# Refining a minibinder against a cupredoxin-like domain

The target is an EfeO-type cupredoxin-like domain-containing protein from Gammaproteobacteria.

Target sequence: MKKTSIISLFISLIFSPSVWAERAEYVVELKDHLFFPSVIKIPPNKKVKLVIYNRDSTPEEFDSFDLNREKVIFPHKRAVIFIGPLPEGKYNFFGEFNPNSAKGTIIVTPLPERKKAINATVQNIIGGA

Starting binder sequence: MDFLERLRRRMRRGDGRDEDKAYLKRLLRRLYRQAEQNGANEAEYRFFMRALEIKNEFADDDQ

This is the structural model for those sequences.
């Protein structure tokens, strides 16, 4: 009678913050005409942000036939390139001015999205030190 | 009239834009190589940077 355990009747109001989830960001350094990392793994069917910092004093251009993207990266500046959504596969990119050294690959593969994005960001930050 | 400005105006109109982009890509590649090998004076550097800005204005930048 006296036990008013109404608490168990709480319908959990589902606040789904997934609508507010920030787009996964992948950081790449361009230095000495090399992309680091040169291989970037992203999840399929998701639009992601690629941020490339040009640490060289010369301009470069991110260029990709596979991604149908081109973007100039001015000396000591960064460029943002949106990629996807894409099916599984390998998508090559290169530096227009130094195509024999500035090369890279986007590998679209099913991996835990949150874990992959975190790992890529940490690796890029540590690699810049 | 300035060559680069005439090119930019043609590209803005859209007539033959793909051909103009391909031309700019080849020109910039040559100029970059020449500057890398021989250096570039201030006028050559400014011309290169202007051409690069024009090419970037018409870059594929789908969001």
């Amino acid at each position: 009678m006296k036990k008013t355990s109404i608490i168990s009747l709480f319908i959990s109001l589902i606040f789904s913050p997934s609508v507010w989830a920030e787009r996964a960001e992948y950081v790449v350094e361009l230095k000495d005409h090399l992309f680091f990392p040169s291989v970037i793994k992203i999840p399929p069917n998701k639009k992601v942000k690629l941020v490339i910092y040009n640490r060289d004093s010369t301009p470069e251009e991110f260029d990709s036939f596979d991604l149908n993207r081109e973007k100039v990266i001015f000396p000591h500046k960064r460029a943002v390139i949106f990629i996807g959504p894409l099916p599984e596969g390998k998508y090559n990119f290169f530096g227009e001015f130094n195509p024999n050294s500035a090369k890279g690959t986007i590998i679209v593969t099913p991996l835990p999205e949150r874990k992959k994005a975190i790992n890529a960001t940490v690796q890029n930050i540590i690699g810049g030190a | 009239m300035d060559f680069l400005e005439r090119l930019r105006r043609r590209m803005r109109r859209g007539d033959g834009r793909d051909e103009d982009k391909a031309y700019l890509k080849r020109l910039l590649r040559r100029l970059y190589r020449q500057a890398e090998q021989n250096g570039a004076n201030e006028a050559e550097y400014r011309f290169f940077m202007r051409a690069l800005e024009i090419k970037n204005e018409f870059a594929d930048d789908d969001q």

None of these binders has been made or assayed; both the structures and the effects on binding are predictions.

## 1. D15E and K55F

The first candidate changes two binder residues. Asp15 lies in a loop without lasting target contact, while Lys55, in helix 3, forms salt bridges with target Glu61 and Glu70.

The candidate is predicted to bind more weakly than the starting design, which is retained. No reliable bound pose emerges. Phenylalanine cannot pair with carboxylates as lysine does, making K55F the likelier cause, although this candidate cannot separate the changes.

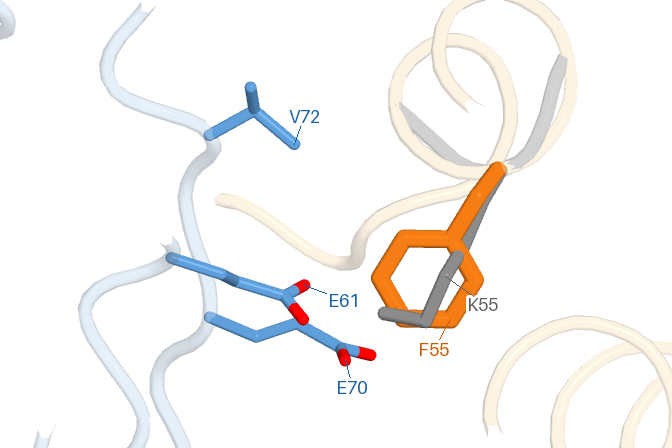
K55F overlaid on the earlier pose, with the old side chain gray, the new one orange, and target Glu61, Glu70 and Val72 blue. In every panel, a dashed line is a polar contact in that particular model; only those that persist from model to model count as bonds in the text.

## 2. K55F

Here K55F comes alone, replacing the binder lysine that pairs with target Glu61 and Glu70.

The change is predicted to be strongly deleterious and is dropped. The binder's placement is again uncertain, but a plausible cost is leaving neighboring acidic groups without their positive partner.

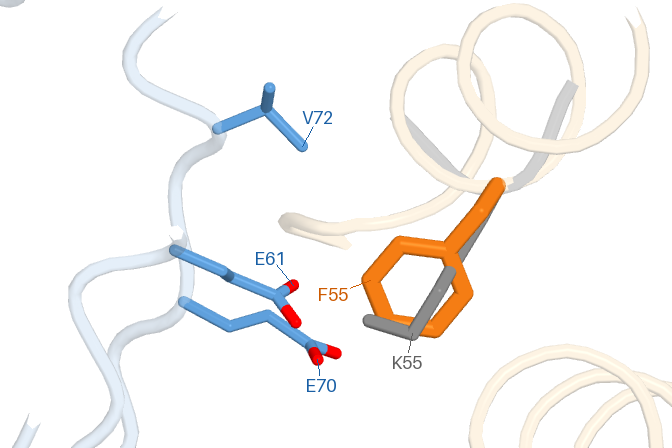
K55F overlaid on the earlier pose, beside target Glu61, Glu70 and Val72.

## 3. K55A and D60N

K55A trims the same bridging lysine to a methyl group. D60N neutralizes binder Asp60, a loop residue close to the like charge of target Glu70.

Together they are predicted to diminish binding greatly, and the starting design stands. No dependable pose is found. Alanine is too small to crowd the site, so lost charge is an explanation that fits both it and phenylalanine. Any repulsion relieved by D60N appears insufficient to compensate.

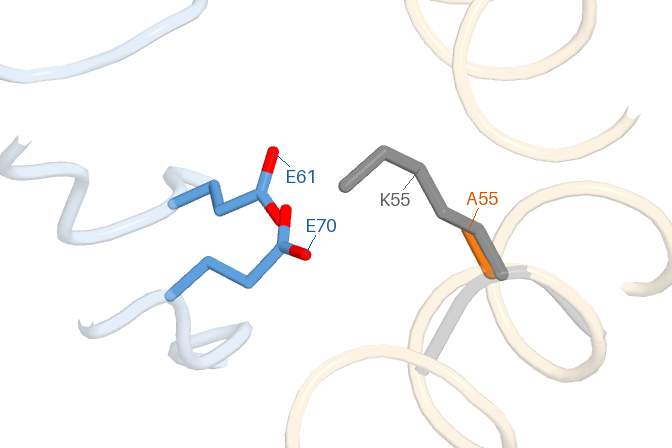
K55A overlaid on the earlier pose, with target Glu61 and Glu70.

## 4. L52G and A59M

Binder Leu52, in helix 3, rests against target Pro59, Val72, Phe74 and Phe97. Binder Ala59, in the following loop, touches target Glu70.

This candidate is predicted to bind more tightly and becomes the best design so far. Gly52 only grazes target Val72 and Phe74, while Met59 lies against Glu70. That glutamate now pairs with binder Lys25 instead of Lys21, and binder Asp60 is no longer close to it. Binder Asn56 also gains contact with target Lys71. Removing a hydrophobic side chain is usually costly, but here it may let the helix settle into better charge pairing. Neither change can be credited alone.

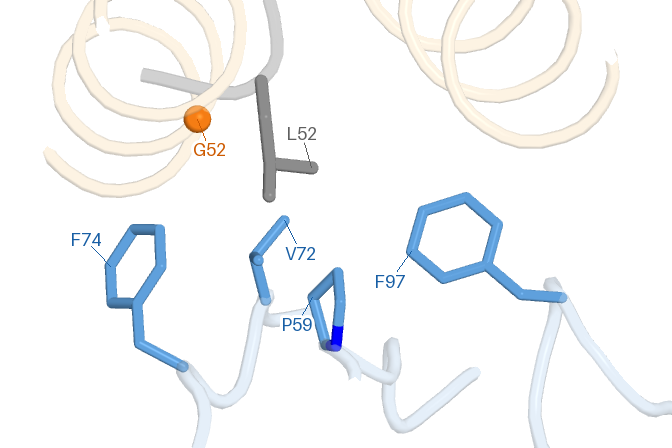
L52G with target Pro59, Val72, Phe74 and Phe97.

## 5. R29I and K55H

Binder Arg29, in helix 2, forms a salt bridge with target Glu96. It becomes isoleucine, while Lys55, still paired with target Glu61 and Glu70, becomes histidine.

The pair is predicted to destabilize the complex severely and is discarded. There is no trustworthy pose to inspect, though both changes withdraw positive charge from an acidic surface.

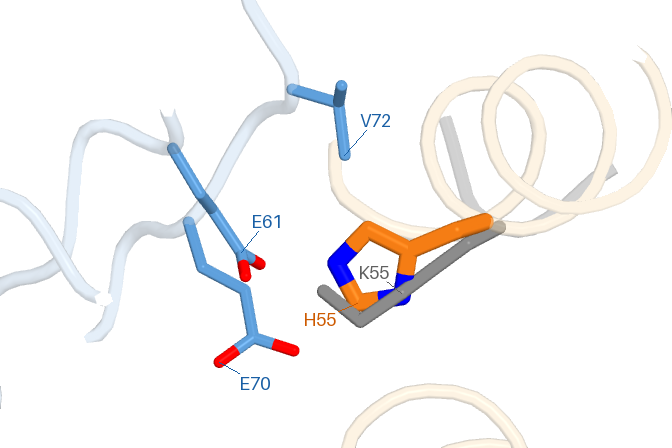
K55H overlaid on the earlier pose, near target Glu61, Glu70 and Val72.

## 6. K55H

This candidate keeps binder Arg29 and changes only the lysine bridging target Glu61 and Glu70.

K55H by itself is predicted to diminish binding sharply, so it is not kept. Its contacts are uncertain. Histidine is shorter than lysine and mostly uncharged at neutral pH, and probably lacks both the reach and the charge for this site.

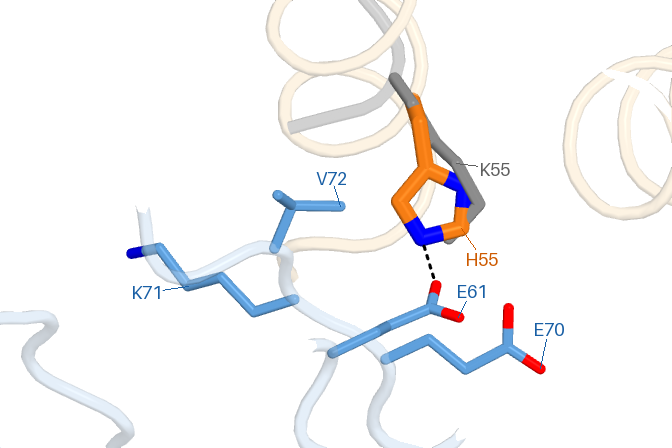
K55H with target Glu61, Glu70, Lys71 and Val72.

## 7. L28Y and M59Q

Binder Leu28, in helix 2, sits against target Phe97, and binder Met59 against target Glu70. Both replacements add polarity, and tyrosine also adds bulk.

The candidate is predicted to bind far more weakly than the best design so far and is set aside. It cannot be placed reliably. Tyrosine may fit poorly in the leucine's space, but the glutamine could also contribute.

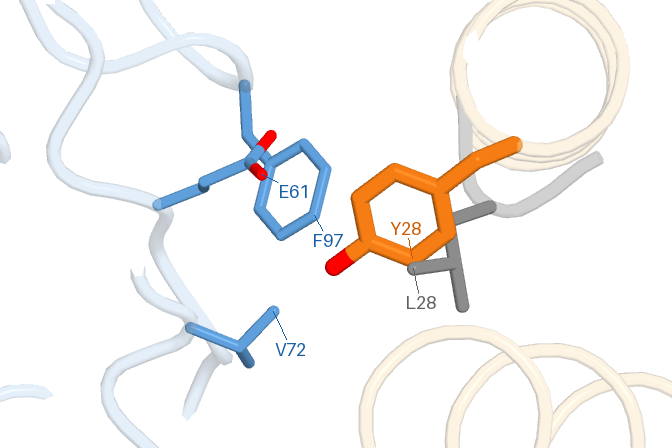
L28Y with target Glu61, Val72 and Phe97.

## 8. Y45W

Binder Tyr45, in helix 3, makes only glancing contact with target Pro75. Y45W enlarges its aromatic surface.

The change is predicted to stabilize the complex and is carried forward. Trp45 lies against target Pro59. Proline rings associate favorably with aromatic faces, and the larger indole probably reaches a surface that tyrosine leaves unused.

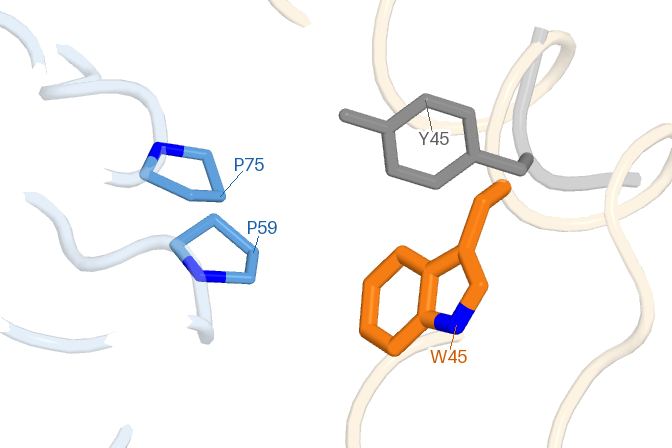
Y45W with target Pro59 and Pro75.

## 9. L28F

Binder Leu28, the neighbor of target Phe97, now becomes phenylalanine.

L28F is predicted to be highly deleterious, and leucine stays. No convincing pose results. Since phenylalanine has no hydroxyl, a large rigid ring is a likelier shared problem for L28F and L28Y than polarity is.

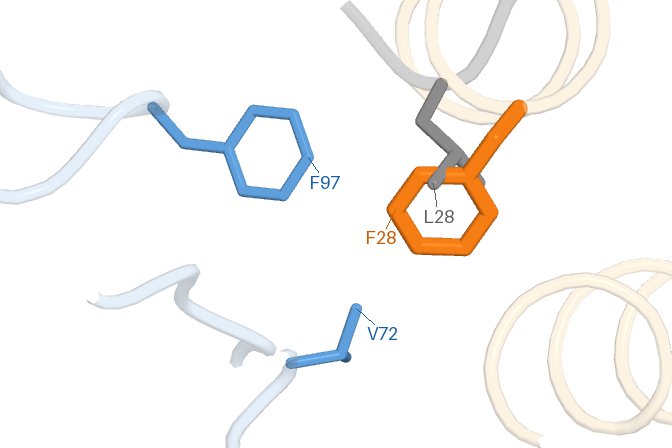
L28F with target Val72 and Phe97.

## 10. E36D and D62G

Binder Glu36, in helix 2, brushes target Asn98. Asp62, in the binder's C-terminal loop, forms a salt bridge with target Lys47.

The combination is predicted to boost binding, and both changes are adopted. Asp36 has no persistent target contact, while Gly62 hydrogen-bonds to Lys47 through its backbone. Binder Asp61 gains a backbone-to-backbone hydrogen bond with target Phe82, although binder Arg33 loses its bond to the backbone of target Phe97. Glycine's conformational freedom may let the tail lie along the target strand, but its contribution is not isolated.

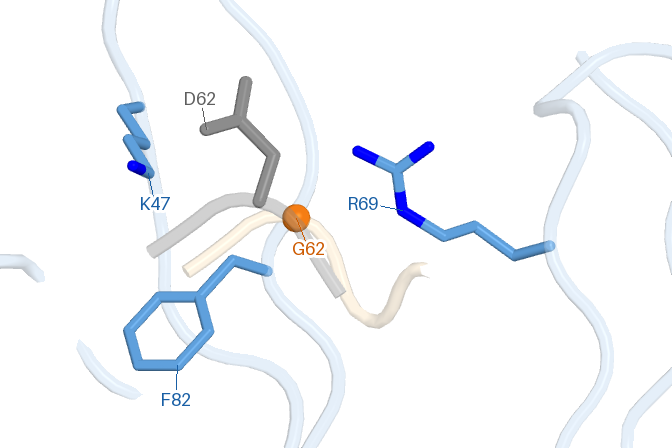
D62G with target Lys47, Arg69 and Phe82.

## 11. F58I and G62S

Binder Phe58, in helix 3, has no regular partner on the target. Binder Gly62 supplies a backbone hydrogen bond to target Lys47.

These changes are predicted to destabilize the complex greatly, and neither is retained. Neither Ile58 nor Ser62 holds a target contact. Binder Asp61 loses its links to target Lys71 and Phe82, with binder Asp60 taking over Lys71, and binder Gln63 leaves Phe82. This suggests that the tail's arrangement depends on glycine, although F58I might also disturb it.

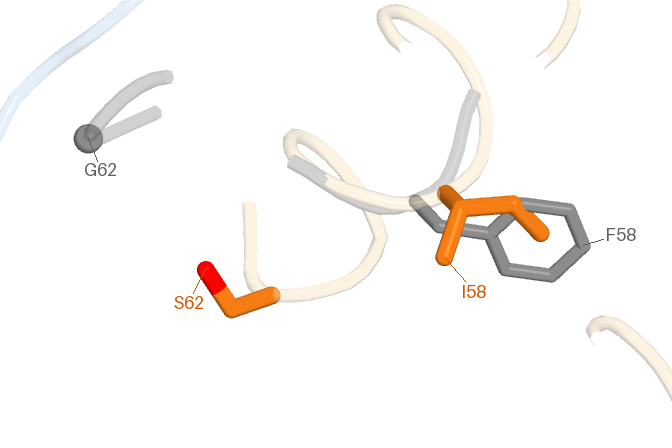
G62S and F58I, with the old binder overlaid on the new pose and no target residue near enough to draw.

## 12. F48M and D61A

Binder Phe48, in helix 3, contacts target Pro59 and Phe97. Binder Asp61 pairs with target Lys71 and bonds to the backbone of target Phe82.

Binding is predicted to be much weaker, leaving the best design so far unchanged. The bound arrangement is unresolved. Losing an aromatic contact, losing a salt bridge, or both could be responsible.

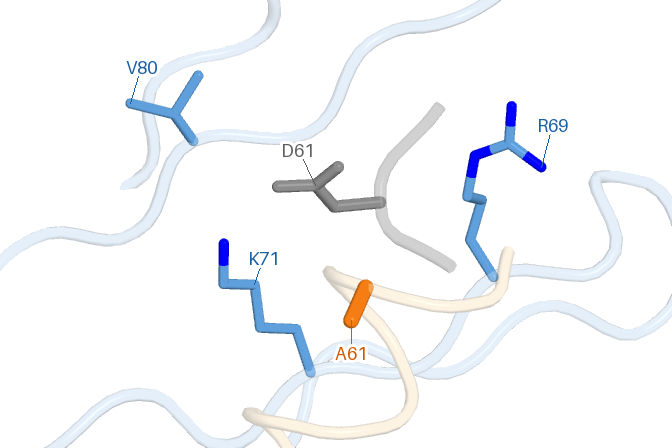
D61A overlaid on the earlier pose, with target Arg69, Lys71 and Val80.

## 13. Q34K

Binder Gln34 lies in helix 2 and makes no sustained contact with the target. Q34K adds a positive charge there.

The change is predicted to be beneficial and joins the best design so far. Lys34 has no steady target partner either, so the contacts do not explain the gain.

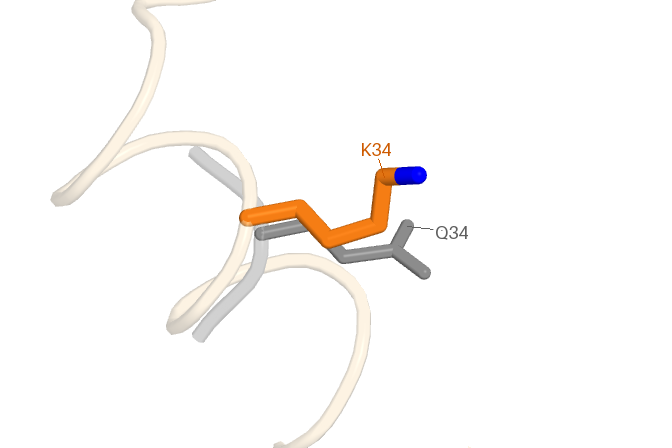
Q34K, with no target residue close enough to show.

## 14. D36V and K55F

D36V changes a helix 2 residue that does not engage the target. K55F removes the binder's bridge to target Glu61 and Glu70.

The candidate is predicted to bind more weakly and is not adopted. This time Phe55 has a defined position, against target Glu61, Glu70 and Val72. Binder Lys25 still touches target Glu96 but loses their salt bridge, and binder Met49 loses contact with target Pro59. Nonpolar packing seems a poor substitute for charge pairing here.

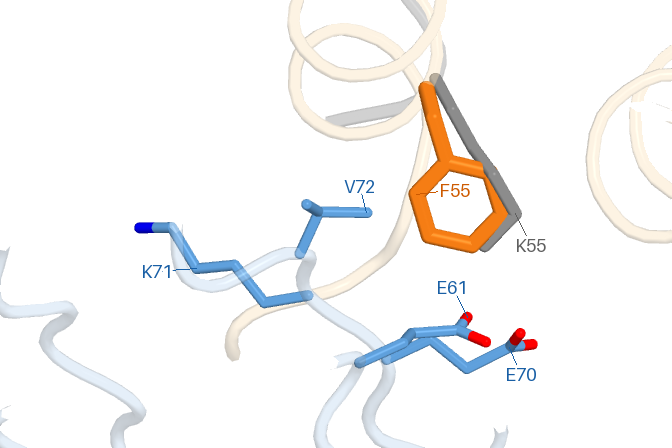
K55F with target Glu61, Glu70, Lys71 and Val72.

## 15. K55F

Binder Asp36 is left in place, and only Lys55, the partner of target Glu61 and Glu70, changes.

Alone, K55F is predicted to diminish binding greatly, so lysine remains. The ring contacts target Glu61, Glu70, Lys71 and Val72, and binder Asp60 gains a salt bridge with target Arg69. The same Lys25 salt bridge and Met49 contact are lost from the binder. The new contacts probably cannot repay the cost of covering carboxylates with an uncharged ring.

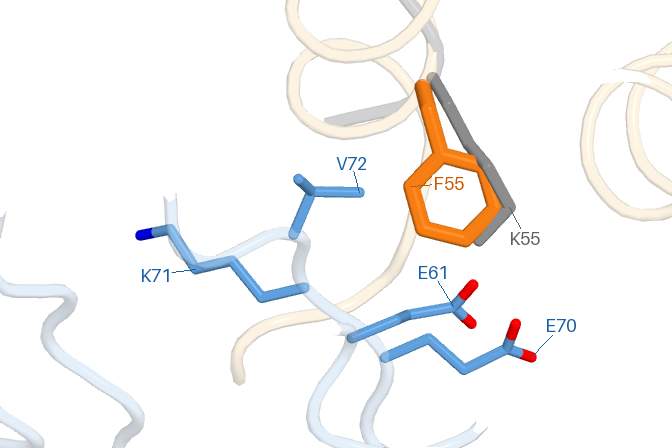
K55F beside target Glu61, Glu70, Lys71 and Val72.

## 16. A35L and K55F

A35L enlarges a helix 2 residue without stable target contact. K55F again replaces the lysine paired with target Glu61 and Glu70.

The pair is predicted to be strongly deleterious and is dropped. Leu35 finds no target partner, and Phe55 rests on target Glu61, Glu70 and Val72. Binder Met49 leaves target Pro59 and Pro75, and binder Lys25 loses its salt bridge to Glu96. Lost charge pairing remains the likely explanation.

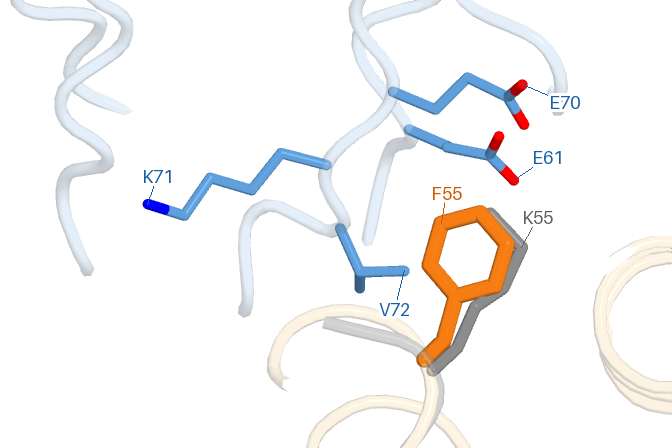
K55F near target Glu61, Glu70, Lys71 and Val72.

## 17. R46A and D61A

Binder Arg46, in helix 3, has no lasting target contact, whereas Asp61 ties the binder's tail to target Lys71 and Phe82.

The alanines are predicted to destabilize the complex severely and are discarded. Neither engages the target. Binder Asp60 picks up Lys71, but Gly62 and Gln63 lose their backbone bonds to target Lys47, and Gln63 leaves Phe82. Asp61 may therefore anchor the whole tail, although D61A is never examined alone.

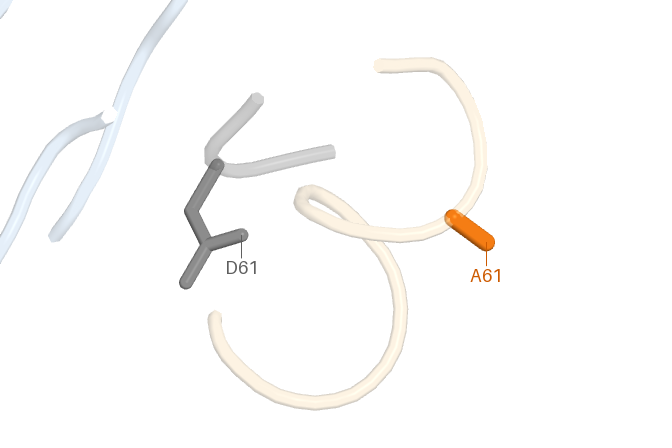
D61A, with the old binder overlaid on the new pose and no target residue within drawing range.

## 18. D2P and K55F

Binder Asp2, in the N-terminal loop, has no consistent target contact. Its change to proline accompanies replacement of the lysine bridging target Glu61 and Glu70.

This candidate is predicted to bind more weakly and is not kept. Pro2 gains no contact, and Phe55 sits against target Glu61, Glu70 and Val72. Binder Asp60 pairs with target Arg69, but binder Lys25 loses its salt bridge to Glu96 and binder Met49 leaves Pro59. The contacts do not show why the penalty is smaller than for K55F alone.

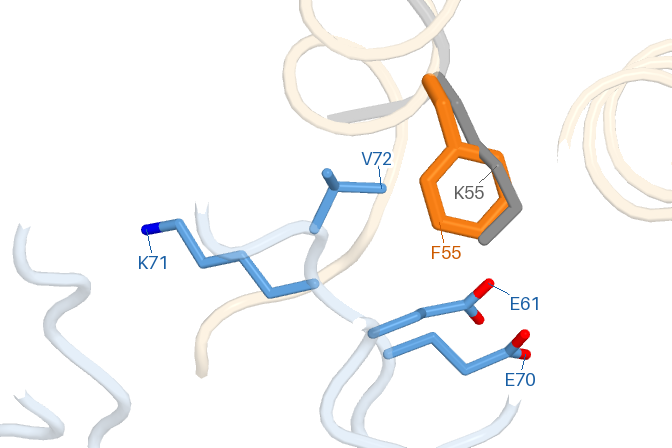
K55F among target Glu61, Glu70, Lys71 and Val72.

## The final design and what the predictions favor

Candidate 13 is the best overall. It carries Q34K, E36D, Y45W, L52G, A59M and D62G, and is predicted to bind far more tightly than the starting design, with a confidently modelled interface.

Final binder sequence: MDFLERLRRRMRRGDGRDEDKAYLKRLLRRLYRKADQNGANEAEWRFFMRAGEIKNEFMDDGQ

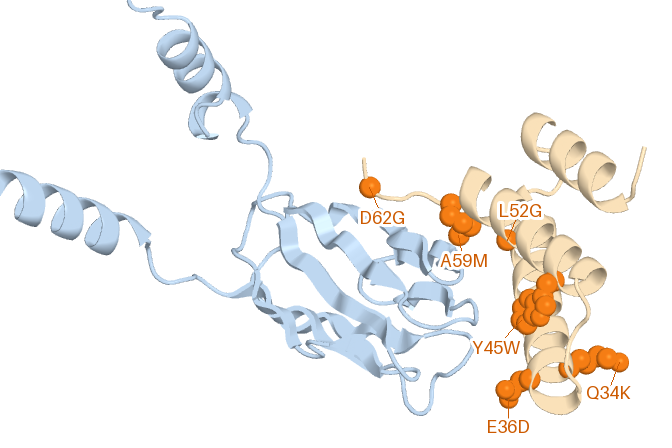
The final complex, with the target pale blue, the binder pale orange, and side chains that differ from the start as orange spheres.

The predictions favor long, positive side chains facing the target's acidic residues. Binder Lys55 pairs with Glu61 and Glu70, Lys25 with Asp63, Glu70 and Glu96, and Arg29 with Glu96. The evidence is strongest at position 55, where every replacement tried is predicted to weaken binding.

The target's nonpolar patch of Pro59, Phe74, Pro75 and Phe97 is covered by binder Leu28, Tyr32, Trp45, Phe48 and Met49. Size matters by position: tryptophan is favored at 45, leucine at 28, and glycine at 52 in combination with methionine at 59. Nearby, binder Tyr32 hydrogen-bonds to target Asn98, and binder Asn56 to the backbone of target Val72.

In the binder's tail, the predictions favor Asp61 facing target Lys71 and a flexible Gly62, with backbone bonds to target Phe82 and Lys47, although this evidence comes from paired changes. They argue against disturbing that tail, placing an aromatic ring at position 28, or giving up the charge at position 55.